# Side-chain mutations in a minibinder for RNA 2'-phosphotransferase

## The starting design

The target was an RNA 2'-phosphotransferase from the Rhizobium/Agrobacterium group, and the binder was an 86-residue miniprotein. Every structure and binding outcome here was computed, and none was measured.

Target sequence: MNEDRATIISKTLSRVLRHNPGANGGVVIDPQGFTDLATFVPHLNTLRPFTEAPVSLEEIEEVVDGDFKKRFQIAGGRIRAYSGHSFSVEIGGVAFHPAGPLYFGTTERSREVLEHGLTVSKKLKVRLSHSFQEARSVALARPGDQPLIIEVDAERLADDGASFELLPNGEIVTDPIGPKYLTEARKHDAFHLPRP

Starting binder: MRKIKLIVRLPKEYRDWTAFEASMAVFDKFDLDEDDDIDSKVSNIKKHVFKDYVEVEIEFDIEFLDDYELLVKLLKKKGLKIKISF

The binder rested on two patches rich in positive charge. Its first helix and nearby loops covered target Lys11, Arg15, Arg18 and His19 and reached Leu47 and Arg48. Its second helix and the preceding loop met target Arg109, Ser110 and Arg142, along with hydrophobic Phe104, Val113 and Leu118.

Each design carried one mutation and was compared with the parent sequence, meaning the best one found up to that point.

## D67F

D67F, in the binder's second helix, was predicted to diminish binding. Asp67 had formed a salt bridge with target Arg142, which phenylalanine cannot do. Losing that charge pair may have mattered, but the mutant could not be placed reliably on the target, so its contacts were unknown.

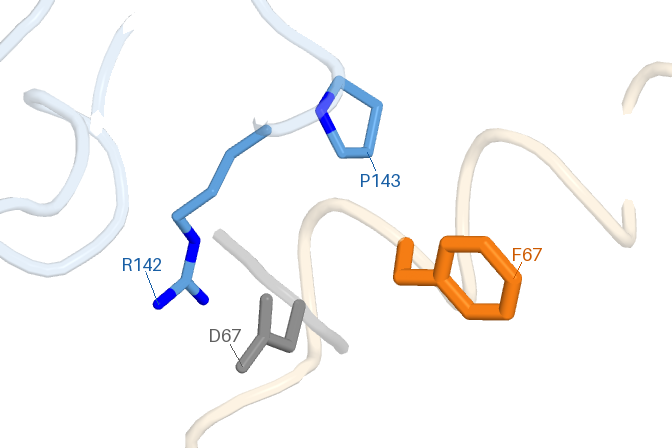
The D67F site with target Arg142 and Pro143, showing the old side chain in gray, the new one in orange and target residues in blue. Only one of the repeated predictions is pictured each time, with dashes for its possible hydrogen bonds; a bond that most other predictions lack is treated as absent in the text.

## L65R

With L65R, also in the second helix, predicted binding stayed about the same. Leu65 had lain against target Arg109, whereas arginine paired with target Glu112. Meanwhile, binder Glu63 lost its hydrogen bonds to target Ser121, possibly offsetting the gain.

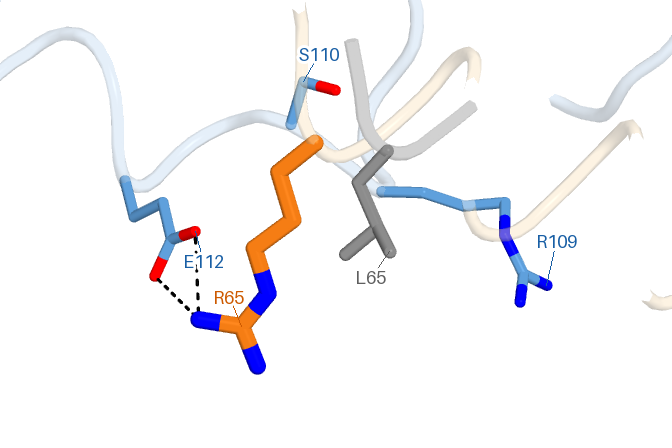
L65R beside target Arg109, Ser110 and Glu112.

## V42I

The loop mutation V42I was predicted to boost binding greatly. Val42 had touched only target His19; isoleucine, one carbon larger, reached Arg15 as well. Binder Met24 also gained contact with target Lys11. Arginine has a hydrocarbon stem beneath its charged tip, and the extra carbon probably improved nonpolar packing there. This design became the parent sequence.

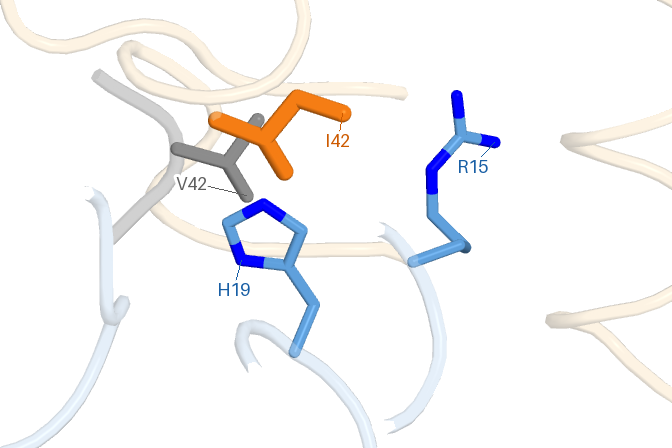
V42I with target Arg15 and His19.

## F20I

F20I, in the first helix, made the modelled interaction stronger. Phe20 had contacted target Arg15, Val16 and Leu47, while isoleucine kept Arg15 and met Asn20 instead of the other two. The smaller side chain may have fitted more comfortably, although the contacts alone did not explain the gain. The parent sequence now carried V42I and F20I.

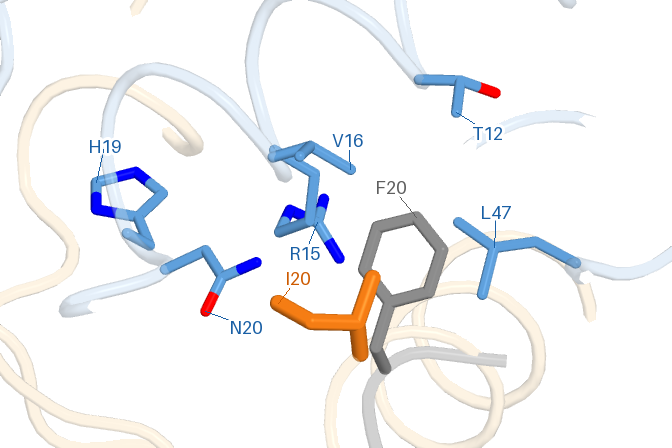
F20I among target Thr12, Arg15, Val16, His19, Asn20 and Leu47.

## D33Y

The loop mutation D33Y left predicted binding essentially unchanged. Tyrosine still leaned on target Lys11 but traded the aspartate's salt bridge to it for a hydrogen bond to Arg15. Binder Asp36 also switched from target Arg18 and Arg71 to Lys69. These exchanges seemed to balance.

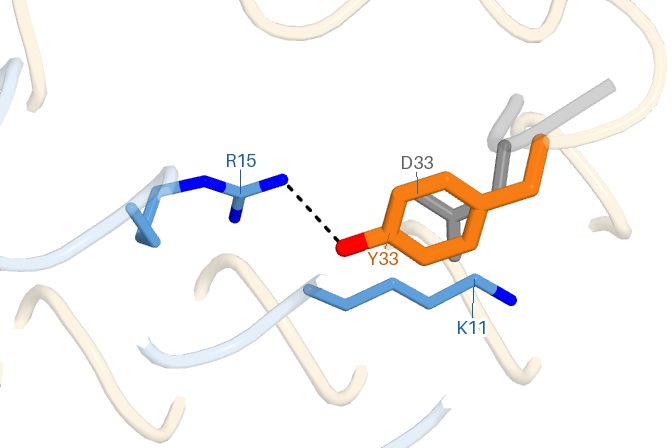
D33Y near target Lys11 and Arg15.

## M24L

M24L, in the first helix, had little effect on the modelled interaction. Methionine and leucine both nestled against target Lys11, Thr12 and Arg15, suggesting that either medium-sized hydrophobic side chain could cover this surface.

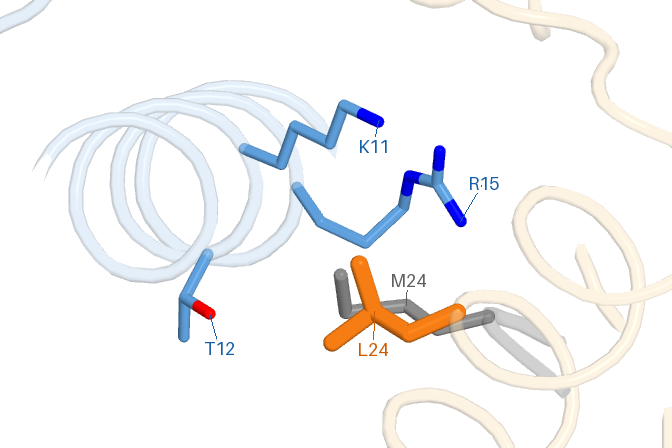
M24L against target Lys11, Thr12 and Arg15.

## D67W

The D67W design was predicted to bind much more weakly. Tryptophan lay against target Arg142 and Pro143 but gave up the salt bridge to Arg142. Distant contacts shifted too: despite some new ones, binder Asp33 and Asp36 lost their salt bridges to target Lys11 and Arg18. Together with D67F, this suggested that a bulky, neutral ring was a poor substitute for the small acid, though charge and size could not be separated.

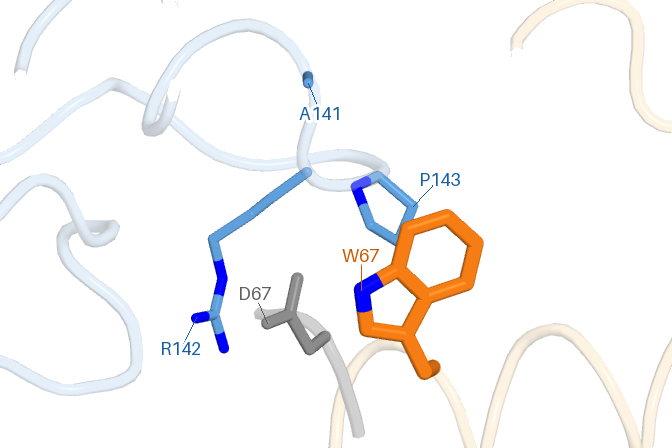
D67W with target Ala141, Arg142 and Pro143, with the old binder superimposed on the new pose.

## D36E

D36E, in a binder loop, made no appreciable difference to predicted binding. Asp36 had paired with target Arg18 and Arg71, yet the longer glutamate held no lasting contact. Those salt bridges apparently contributed little, as can happen when charges are exposed to water.

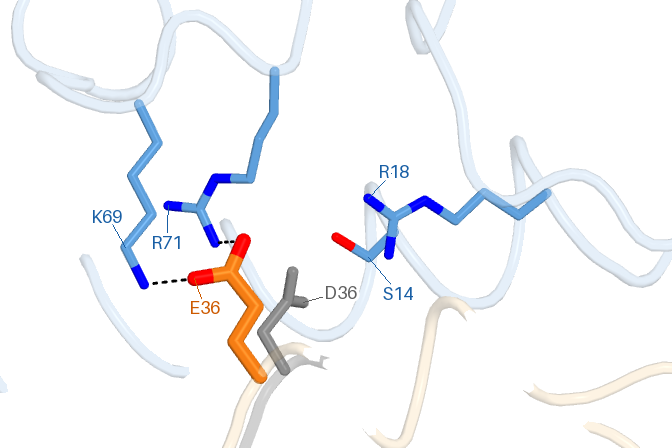
D36E near target Ser14, Arg18, Lys69 and Arg71.

## E63V

Predicted binding held level with E63V, in the loop before the second helix. Glu63 had rested on target Val120 and hydrogen-bonded to the Ser121 backbone. Valine merely grazed Thr119, Val120 and Ser121, while binder Asp66 gained contact with target Thr107. The hydrogen bond therefore looked dispensable.

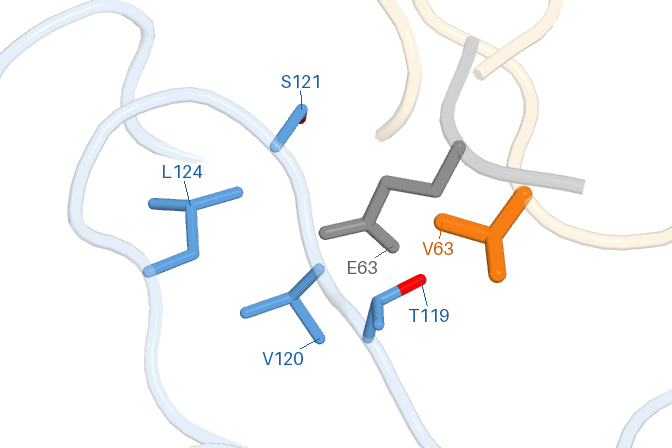
E63V alongside target Thr119, Val120, Ser121 and Leu124.

## E21D

E21D shortened an acid in the first helix, and the modelled interaction was about as strong as before. Aspartate kept the contact with target Leu47 and the hydrogen bond to the Arg48 backbone, but lay against Arg48 without the former salt bridge. The retained contacts may have been sufficient.

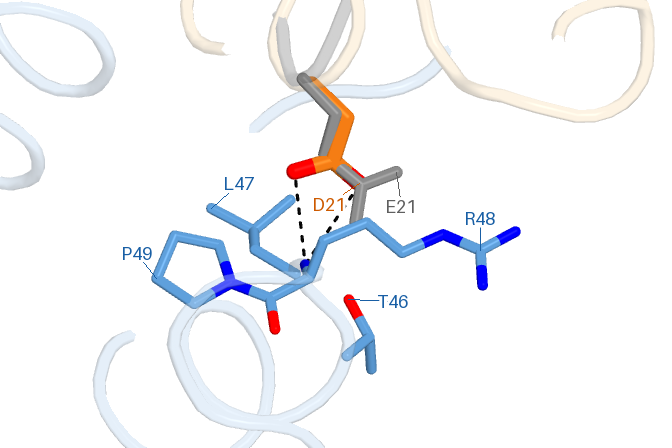
E21D beside target Thr46, Leu47, Arg48 and Pro49.

## D37W

The D37W design was expected to bind much like the parent sequence. Asp37, in a loop, had no consistent partner, whereas tryptophan reached target Arg142. Aromatic rings can interact favorably with arginine, but this contact brought no evident benefit.

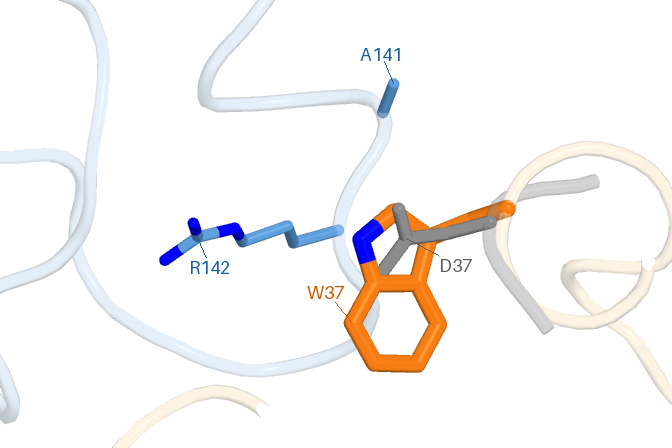
D37W with target Ala141 and Arg142.

## F64Y

F64Y, just before the second helix, scarcely altered predicted binding. In the parent sequence, Phe64 contacted target Val113; tyrosine touched both Val113 and Phe104. The hydrophobic patch seemed to accept either ring, with no advantage from the hydroxyl group.

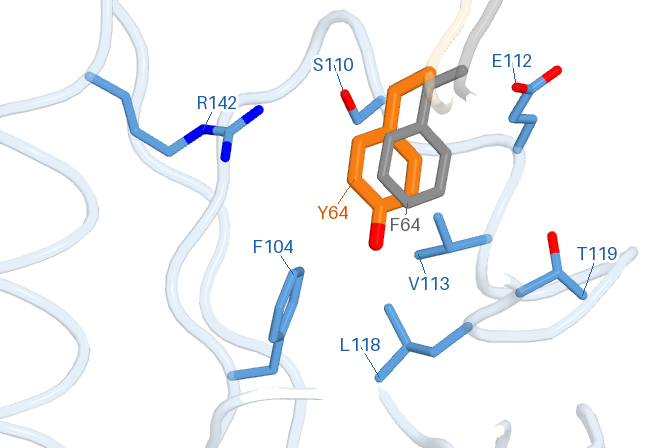
F64Y surrounded by target Phe104, Ser110, Glu112, Val113, Leu118, Thr119 and Arg142.

## I42H

With the loop mutation I42H, the modelled interaction became far weaker. Histidine touched target His19 and added hydrogen bonds to it, but lost isoleucine's contact with Arg15. Binder Ile20 and Ser23 also let go of target Arg15, and binder Met24 of target Lys11. Of the three residues tried here, only isoleucine reached Arg15, and it fared best. Nonpolar packing around that arginine probably mattered more than extra hydrogen bonds.

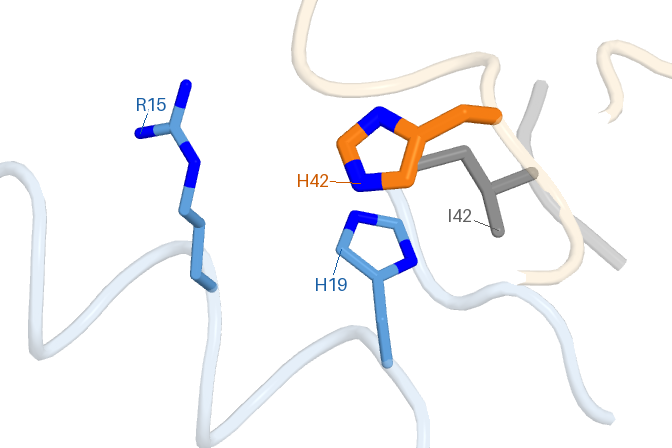
I42H with target Arg15 and His19.

## E63I

E63I produced no real change in predicted binding. Isoleucine preserved the loop's contact with target Val120 but could not supply glutamate's hydrogen bond to the Ser121 backbone. As with valine, the result suggested that this position did not need an acid.

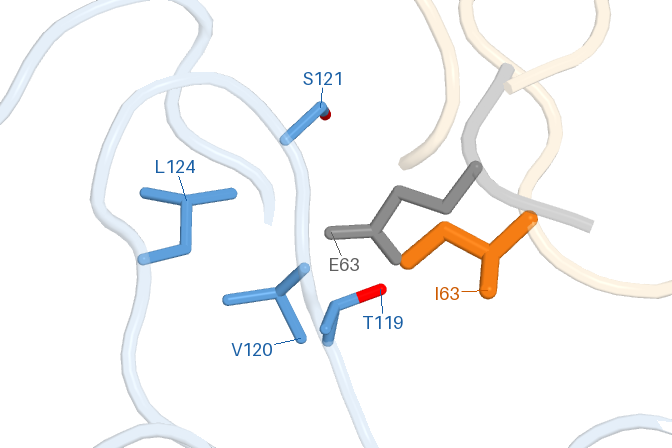
E63I alongside target Thr119, Val120, Ser121 and Leu124.

## L70G

The L70G design, altered in the second helix, was predicted to bind more tightly. Leu70 had no persistent target contact in the parent sequence, and glycine only brushed target Pro143. The gains lay nearby: binder Glu63 hydrogen-bonded to target Ser121, and binder Asp66 packed against target Thr107 and gained a backbone hydrogen bond with Ser110. Farther off, binder Asp36 lost target Arg18 and Arg71.

Removing bulk may have let the helix settle better, even though glycine generally destabilizes helices. L70G joined V42I and F20I in the parent sequence.

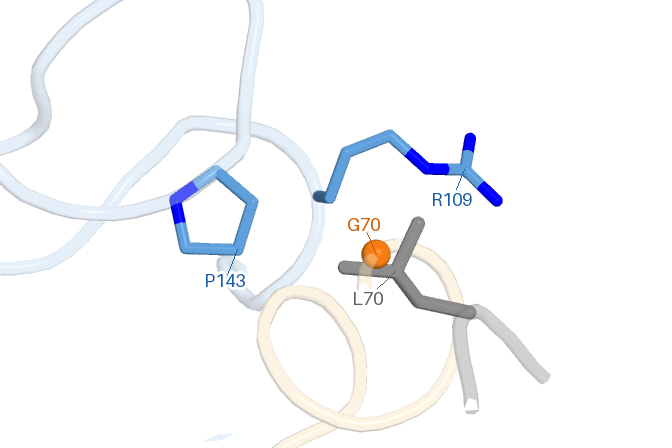
L70G near target Arg109 and Pro143.

## S43L

S43L, in the binder's second strand, was predicted to diminish binding. Ser43 had made only glancing contact with target Ser86, while leucine reached Lys123. The larger side chain might have disturbed neighboring binder Ile42, but the contacts offered no clear explanation.

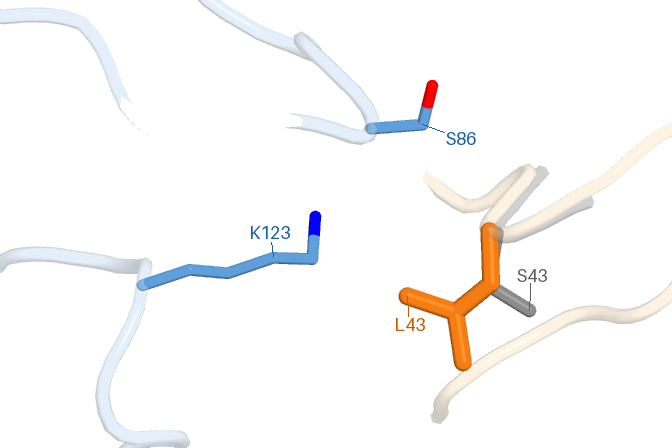
S43L with target Ser86 and Lys123.

## The resulting design

The best design combined V42I, F20I and L70G. It was predicted to bind far more tightly than the starting design, and its interface was modelled with confidence.

Final binder: MRKIKLIVRLPKEYRDWTAIEASMAVFDKFDLDEDDDIDSKISNIKKHVFKDYVEVEIEFDIEFLDDYEGLVKLLKKKGLKIKISF

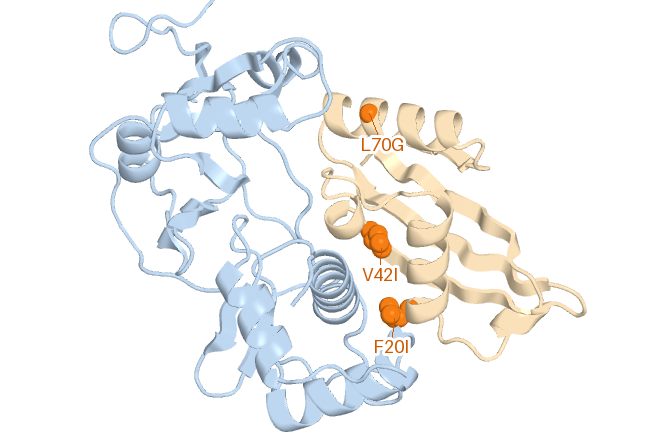
The whole complex, with the target in pale blue, the binder in pale orange and side chains that differ from the start as orange spheres.

## What this target wants from a binder

The predictions favored nonpolar packing around target Arg15 and His19. Isoleucine was preferred at binder positions 42 and 20, and either methionine or leucine served at 24. Binder Ser23, Phe27 and Asp39 completed this cluster, although they were never mutated.

At the other patch, the predictions favored aspartate at binder position 67, facing target Arg142, and glycine over leucine at 70. Either phenylalanine or tyrosine suited position 64. Binder Asp66 bonded to target Thr107, Ser110 and Arg142, but its importance was untested.

Binder positions 21, 33, 36, 37, 63 and 65 tolerated the substitutions tried, so neither gaining nor losing a salt bridge reliably foretold the outcome. The choices to avoid, according to the predictions, were large aromatic rings at 67, histidine at 42 and leucine at 43.